The target is a bacterial DUF167 domain-containing protein.

Target sequence: MLTIKVKVLTNTKEESIEQLSSGEYKIKTRSKPISGDANCSVIRIISKHFKVKERDISIKIGQRSNSKIVQIEDGIEK

Starting nanobody, numbered sequentially along the chain: DVQLQESGGGLVQAGGSLRLSCAASGSITSFFFVGWWRQAPGKEREFVARISKRGRILLADSVKGRFTISIDSAENTLALQMNRLKPEDTAVYYCFALDSFEYWGQGTQVTVSS

Predicted complex (target, then binder):
Amino acid sequence: MLTIKVKVLTNTKEESIEQLSSGEYKIKTRSKPISGDANCSVIRIISKHFKVKERDISIKIGQRSNSKIVQIEDGIEK
Amino acid sequence: DVQLQESGGGLVQAGGSLRLSCAASGSITSFFFVGWWRQAPGKEREFVARISKRGRILLADSVKGRFTISIDSAENTLALQMNRLKPEDTAVYYCFALDSFEYWGQGTQVTVSS
């Protein structure tokens, strides 16, 4: 399981993901500030970057915050 | 700090095989992912293959059935066996490892001639 800290910048022109430091990423999203759409966009951006399924990504802390703790599983067993 | 060093690149005729190796300064089995990306001239870096800490393998569709990724724990190396090579496989191949940081090797050139 990989745990990362994510700083989210909303309402941007482009979407991106950038590593800031050990375990810390900055995500730019076109989505509106801190909403269900923003969280879905964050998960999609992480999924593309790490080549993991969206179902293996969870926001553990900060669902309504621009500073989030995100966990990435190495495939969920049934 | 982790260092990654690729080897095994070179020139090969279409239909041929190459085996790339990646040596790591840290334990290769400790990373969340280890794998391979490649970049052809004028193109963006593209995913090739990865193996997870739990041994789960993902291959890009363009290389499925032709490439095999593996870890040699005794040698502490990641390998990419490339069979039935095509000119389209011509690229610089980068070793990649992920834990709290994203680590990249310097790259090794693979050239497939027709």

All structures and binding outcomes here are computed predictions, and none comes from an assay.

## Mutant 1

If R50M, R54V, R56L and E102M are the only changes to the starting design, does binding stay the same? No, it is predicted to fall sharply. In the original, CDR2's Arg50 and Arg54 hydrogen-bond to target Lys51 and Asp74, while Arg56 lies against target Gly75. CDR3's Glu102 hydrogen-bonds to target Tyr25 and His49. The hydrophobic replacements cannot offer comparable side-chain bonds, and the model finds no reliable placement for the mutant.

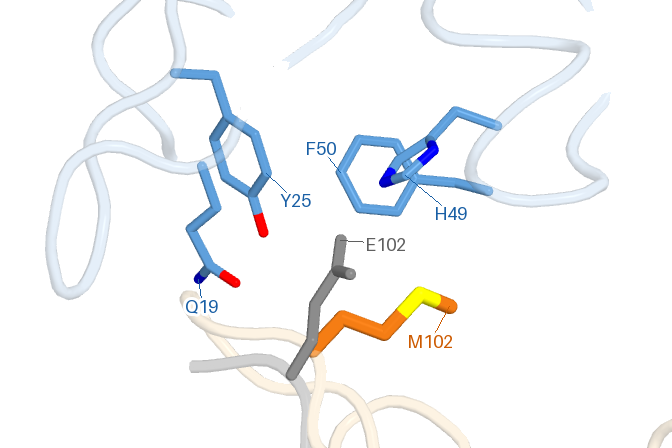
E102M beside target Gln19, Tyr25, His49 and Phe50, with the old side chain gray, the new one orange and the target blue. Only one of the repeated predictions is pictured each time, with dashes for its possible hydrogen bonds; some don't hold up in repeat predictions, and the text doesn't count them.

## Mutant 2

Is a version with S52T, R56N, S100L and F101Q a better binder than the running best? Yes, it is predicted to be. In CDR2, Thr52 keeps serine's hydrogen bond to target Asp74 and adds close contact, while Asn56 bonds to the backbone of target Gly75. In CDR3, Leu100 gives up a bond to target Ser22 to nestle against target Leu2 and Gly23. Gln101 trades contact with target Ser21 and Ser22 for a bond to target Gln19.

Binder Phe33 loses touch with target Val52, but matching greasy with greasy and polar with polar plausibly outweighs that. All four substitutions carry forward, with no way to divide the credit.

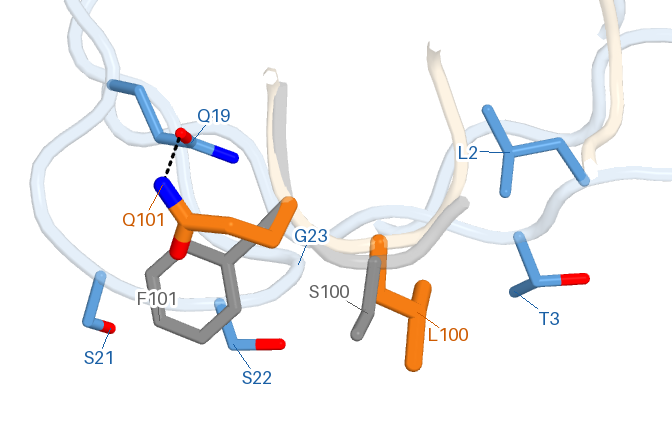
S100L and F101Q near target Leu2, Gln19, Ser21, Ser22 and Gly23.

## Mutant 3

True or false: F32D, L58D, L98K and L100P together strengthen binding. False; predicted binding is far weaker, and the fit is uncertain. CDR1's Phe32 normally covers target Met1, Leu2, Ile72, Glu73 and Asp74, while CDR3's Leu98 touches target Leu2 and Phe50. Charges probably suit these largely greasy sites poorly. The mutant also replaces Leu58, which rests on target Lys51, and proline restricts a backbone that bonds to the target at position 100.

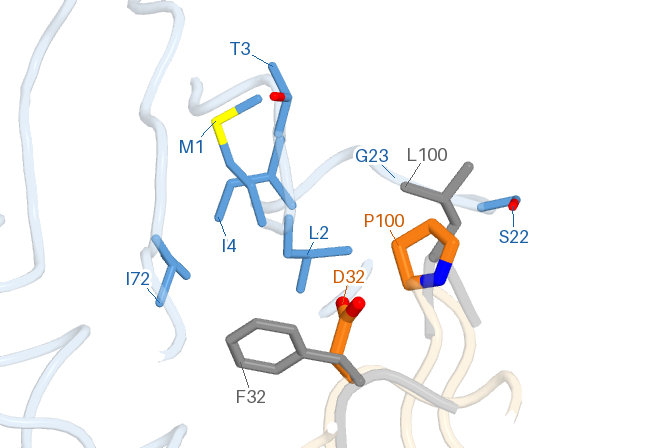
F32D and L100P, overlaid on the earlier design's pose, near target Met1, Leu2, Gly23 and Ile72.

## Mutant 4

Is the R54K, E102Y variant worth pursuing? No, it is expected to bind much worse, and it has no dependable modelled position. Lysine preserves the positive charge of Arg54, which touches target Asp74 and Ile76. Tyrosine is the more drastic change, putting a bulky neutral ring where Glu102 bonds to target Tyr25 and His49, so it is the likelier culprit.

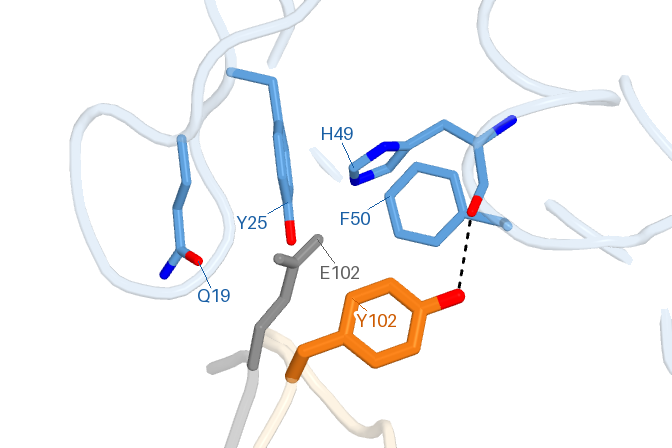
E102Y beside target Gln19, Tyr25, His49 and Phe50.

## Mutant 5

Do R54L and E102L strengthen, weaken or preserve binding? They weaken it greatly, by this estimate. Leucine removes the positive charge beside target Asp74 and the hydrogen-bond acceptors facing target Tyr25 and His49. Either loss could explain why the complex cannot be modelled reliably.

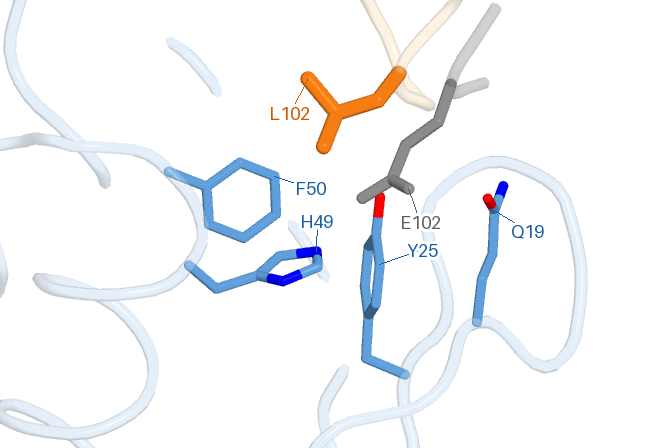
E102L with target Gln19, Tyr25, His49 and Phe50.

## Mutant 6

Do R50H and L98I undermine what the running best does well? Yes, predicted binding declines. His50 still touches target Lys51 but lacks arginine's bond to its backbone. Ile98 keeps target Phe50 and loses target Leu2. Reach and shape seem to matter, since histidine is shorter than arginine and isoleucine branches closer to the backbone than leucine.

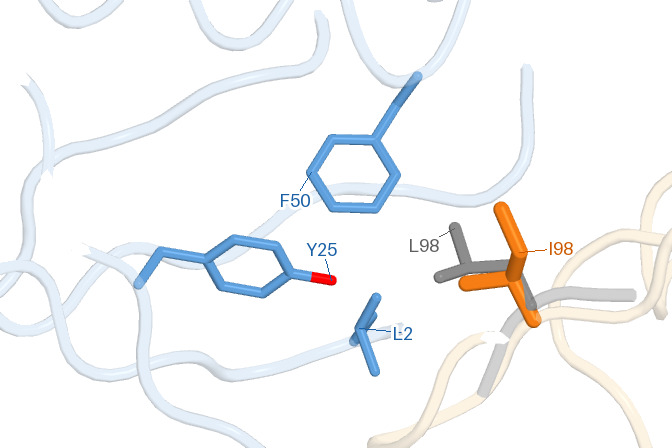
L98I among target Leu2, Tyr25 and Phe50.

## Mutant 7

Would binding hold steady with K53R and E102P? No, the prediction is a steep drop, with no trustworthy arrangement of the chains. Binder Lys53 only grazes target Asp74, and arginine keeps its charge. Proline looks more damaging: it removes Glu102's carboxylate and constrains a backbone that bonds to target Gln19.

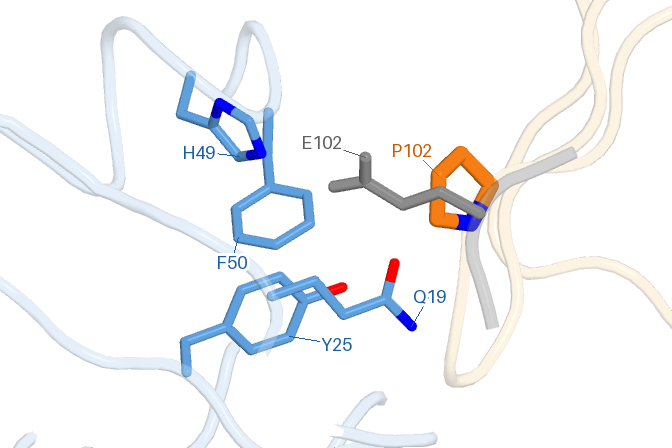
E102P near target Gln19, Tyr25, His49 and Phe50.

## Mutant 8

Does a version with F33R, N56R and Q101F outdo the running best? No, it is a far poorer binder by prediction, and its placement is unresolved. Arg33 puts a charge where CDR1 touches target Phe50. The other substitutions restore starting residues, removing the side chains that bond to target Gly75 and Gln19. Since the starting design accommodates those two, Arg33 is a reasonable suspect.

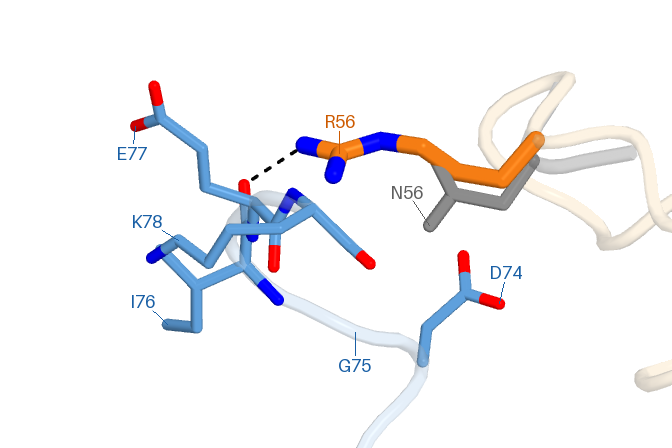
N56R alongside target Asp74, Gly75, Ile76 and Glu77.

## Mutant 9

True or false: L58T with L98R improves binding. False; computed binding is much weaker, and no convincing complex emerges. Threonine offers target Lys51 less surface than Leu58 does. Arg98, like the earlier lysine, brings charge to target Leu2 and Phe50, which probably prefer a hydrocarbon partner.

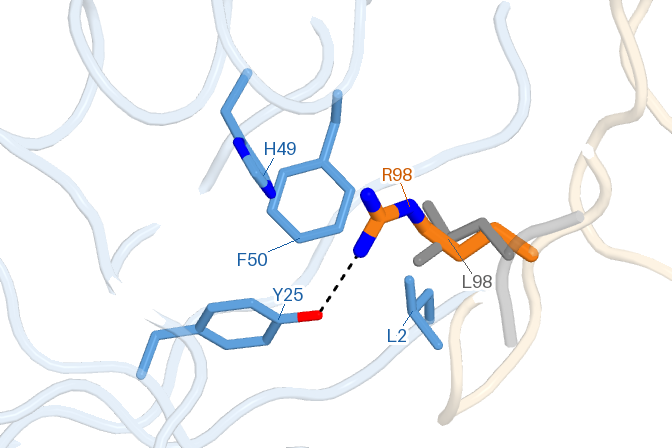
L98R near target Leu2, Tyr25, His49 and Phe50.

## Mutant 10

Is the T52R, K53H, N56Y, E102L variant worth following up? No, it is predicted to bind far worse. Large side chains replace Thr52 and Asn56, which bond to target Asp74 and Gly75, and may crowd that loop. Lys53's slight contact offers little to lose, but Glu102's side-chain bonds go again. With no reliable fit, the causes cannot be separated.

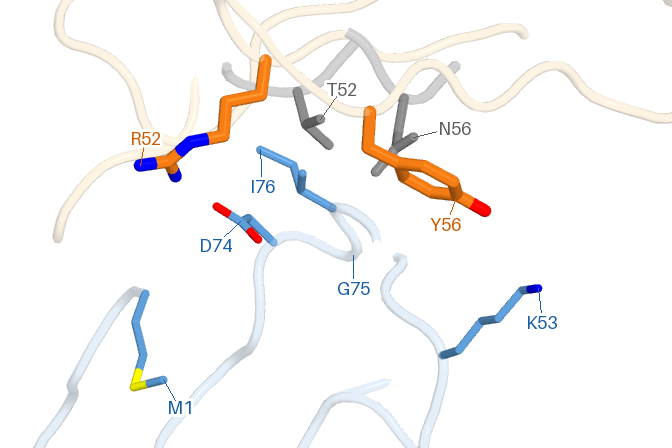
N56Y and T52R near target Asp74, Gly75 and Ile76.

## Mutant 11

What is the best estimate for R54H, N56R and E102L? Predicted binding weakens severely, leaving the binder's position in doubt. CDR2 exchanges the residues facing target Asp74 and Gly75, while leucine again leaves target Tyr25 and His49 without their acidic partner. Disturbing both ends of the interface may be too much.

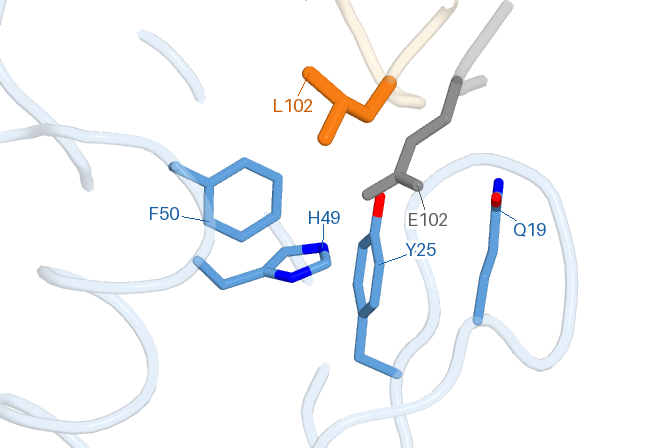
E102L facing target Gln19, Tyr25, His49 and Phe50.

## Mutant 12

Do R54H, L58F and L100W set the running best back? Yes, by a large predicted margin, and no credible fit appears even with Glu102 intact. Histidine is mostly uncharged beside target Asp74, and phenylalanine adds bulk against target Lys51. Tryptophan may be too big for Leu100's spot by target Leu2 and Gly23.

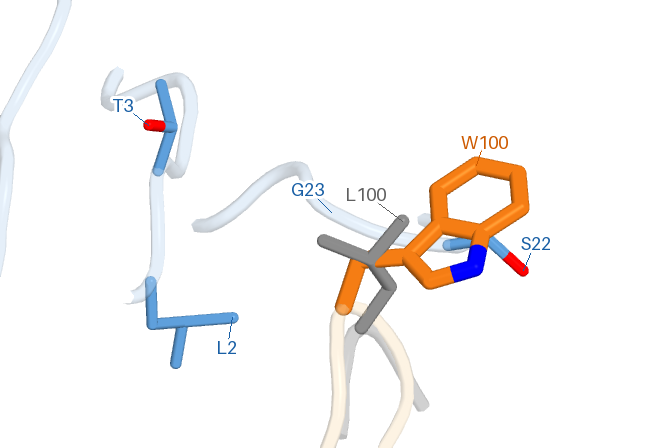
L100W beside target Leu2, Thr3, Ser22 and Gly23.

## Mutant 13

With only F32Y and R54S, does binding remain the same? No, it is predicted to decrease greatly. Tyr32 keeps most of phenylalanine's contacts and bonds to the backbone of target Glu73. Ser54 still bonds to target Asp74 and touches target Ile76. These contacts do not explain so large a loss, though the missing positive charge or a partly buried tyrosine hydroxyl might contribute.

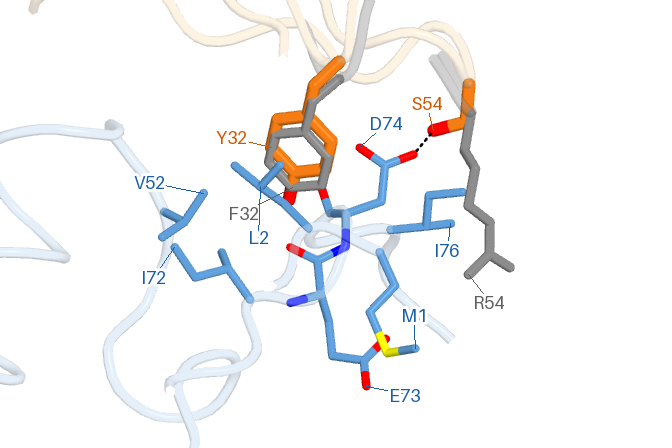
F32Y and R54S with target Met1, Leu2, Ile72, Glu73, Asp74 and Ile76.

## Mutant 14

Is the R50D, T52K, N56I, E102N version the better binder? No, it is predicted to be much poorer and cannot be placed with confidence. CDR2 loses the side chains that bond to target Lys51, Asp74 and Gly75. Asn102 is polar, but it is shorter than glutamate and neutral, so it may not serve target Tyr25 and His49.

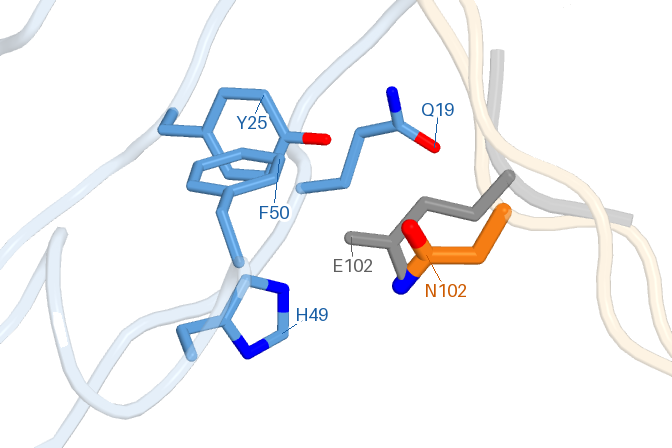
E102N, overlaid on the earlier design's pose, near target Gln19, Tyr25, His49 and Phe50.

## Mutant 15

True or false: F33N with L100T strengthens binding. True, predicted binding improves. Asn33 replaces a ring contact with target Phe50 by a hydrogen bond to its backbone. Thr100 gives up target Leu2 but bonds to target Ser22, keeping the backbone bonds to target Gln19 and Gly23. Binder Lys53 also gains a backbone bond to target Asp74. These polar links may account for the gain, and both substitutions join the running best.

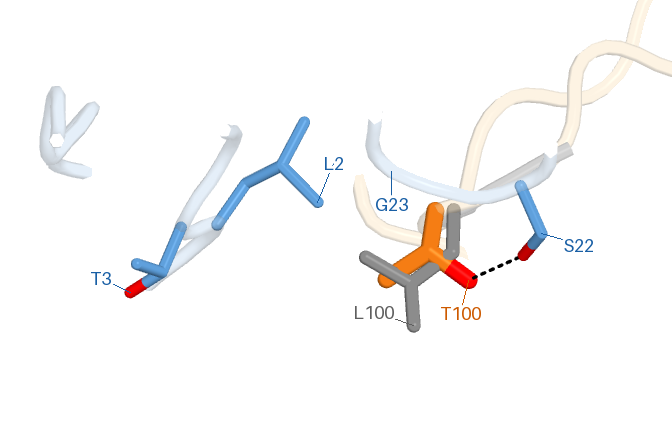
L100T near target Leu2, Thr3, Ser22 and Gly23.

## Mutant 16

Is the N33S, R54K, T100L variant worth pursuing? Yes, it is expected to bind better, and all three substitutions carry forward. Ser33 makes no lasting target contact, Lys54 reproduces arginine's interactions with target Asp74, and Leu100 trades target Ser22 for target Leu2 again.

The contacts give no clear reason for the gain. Position 100 has now gone both ways in improved mutants, so shedding Phe33 may be what helped earlier. The tolerance for Lys54 also points to E102Y as the trouble in mutant 4.

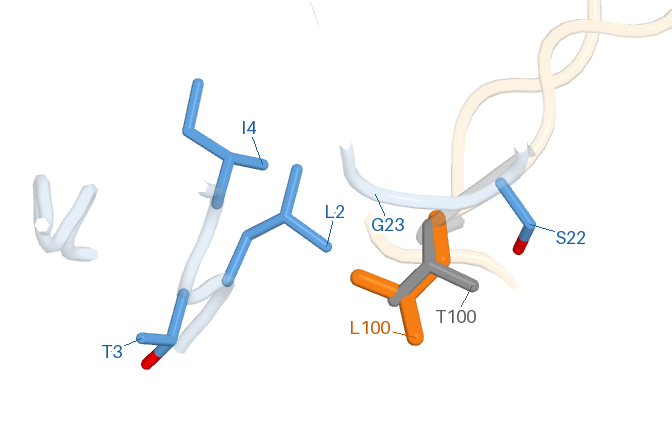
T100L near target Leu2, Thr3, Ile4, Ser22 and Gly23.

## Mutant 17

Do T52S, N56R, L100T and Q101F strengthen, weaken or preserve binding? They weaken it, by this estimate. Ser52 keeps its bond to target Asp74 but fits less snugly. Asn56 by now bonds to target Asp74 and Gly75 and touches target Glu77; arginine bonds only to that aspartate's backbone and rests on the glycine. Thr100 swaps target Leu2 for Ser22, and Phe101 abandons target Gln19 for Ser21 and Ser22. This largely reverses mutant 2, supporting its substitutions as a group.

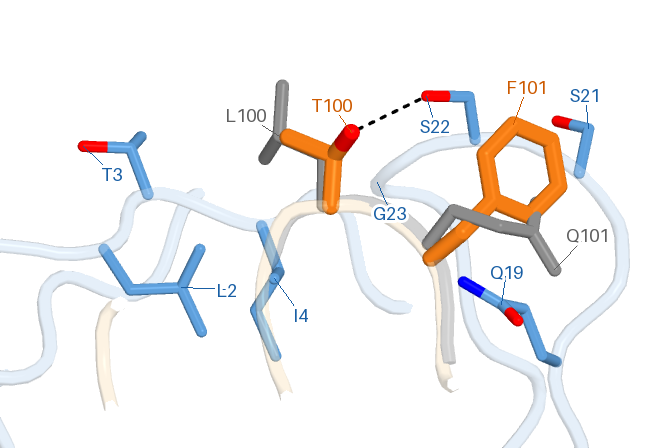
L100T and Q101F near target Leu2, Gln19, Ser21, Ser22 and Gly23.

## Mutant 18

Do F31N and E102Y undermine the running best? Yes, predicted binding collapses, with no dependable fit. CDR1's Phe31 has no stable target contact, although it could shape its loop. The likelier cause is losing Glu102's bonds to target Tyr25 and His49.

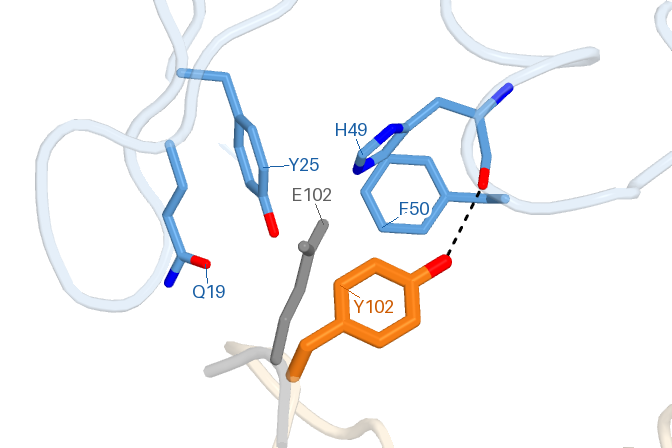
E102Y facing target Gln19, Tyr25, His49 and Phe50.

## Mutant 19

Would F32Y, L98D, D99N and L100I leave binding unchanged? No, it is predicted to drop heavily, and the complex is uncertain. Asp98 puts a charge against target Leu2 and Phe50, probably the harshest change. Tyr32 adds a hydroxyl to a largely greasy contact, Ile100 alters the shape meeting target Leu2, and Asp99 scarcely reaches the target to begin with.

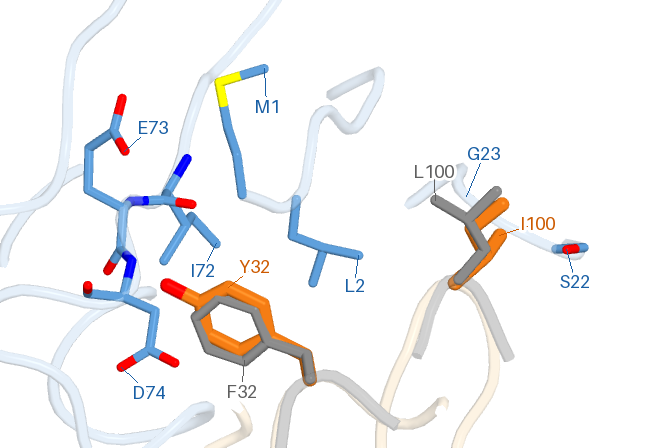
F32Y and L100I, overlaid on the earlier design's pose, near target Met1, Leu2, Gly23 and Ile72.

## What the target wants

The best design overall is mutant 16, carrying F33S, S52T, R54K, R56N, S100L and F101Q relative to the start. It is predicted to bind far better than the starting nanobody, with a confidently modelled interface.

Final sequence: DVQLQESGGGLVQAGGSLRLSCAASGSITSFFSVGWWRQAPGKEREFVARITKKGNILLADSVKGRFTISIDSAENTLALQMNRLKPEDTAVYYCFALDLQEYWGQGTQVTVSS

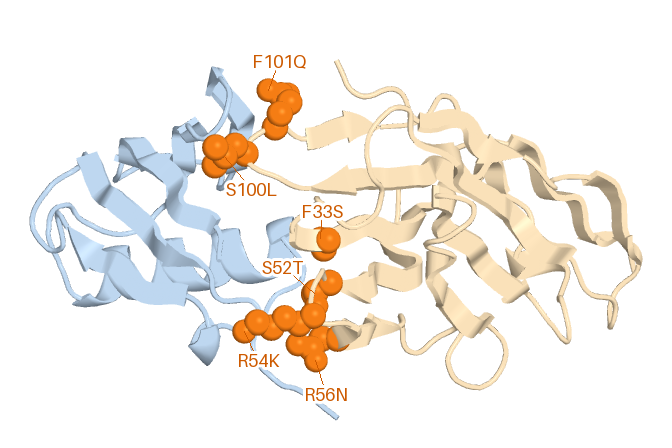
The final complex, with the target pale blue, the binder pale orange and side chains that differ from the start as orange spheres.

The predictions favor hydrophobic cover for target Met1, Leu2, Phe50 and Ile72, supplied by binder Phe32 and Leu98. Leu100 adds to it, although threonine also works there, with the same backbone bonds to target Gln19 and Gly23. Position 33 does well with a small polar residue.

Around that patch, the predictions favor polar partners. Binder Glu102 serves target Tyr25 and His49, and every mutant replacing it fares far worse, though it is never changed alone. Binder Gln101 bonds to target Gln19. The target's Asp74 and Gly75 suit compact Thr52 and Asn56, with lysine or arginine at binder position 54. Binder Arg50 holds the backbone of target Lys51, while framework Trp37 and Phe47 rest against that lysine.

Judging from these combined substitutions, the things to avoid are losing Glu102, putting charges at 32 or 98, removing the positive charge at 54, and placing proline or oversized side chains where CDR3 meets the target.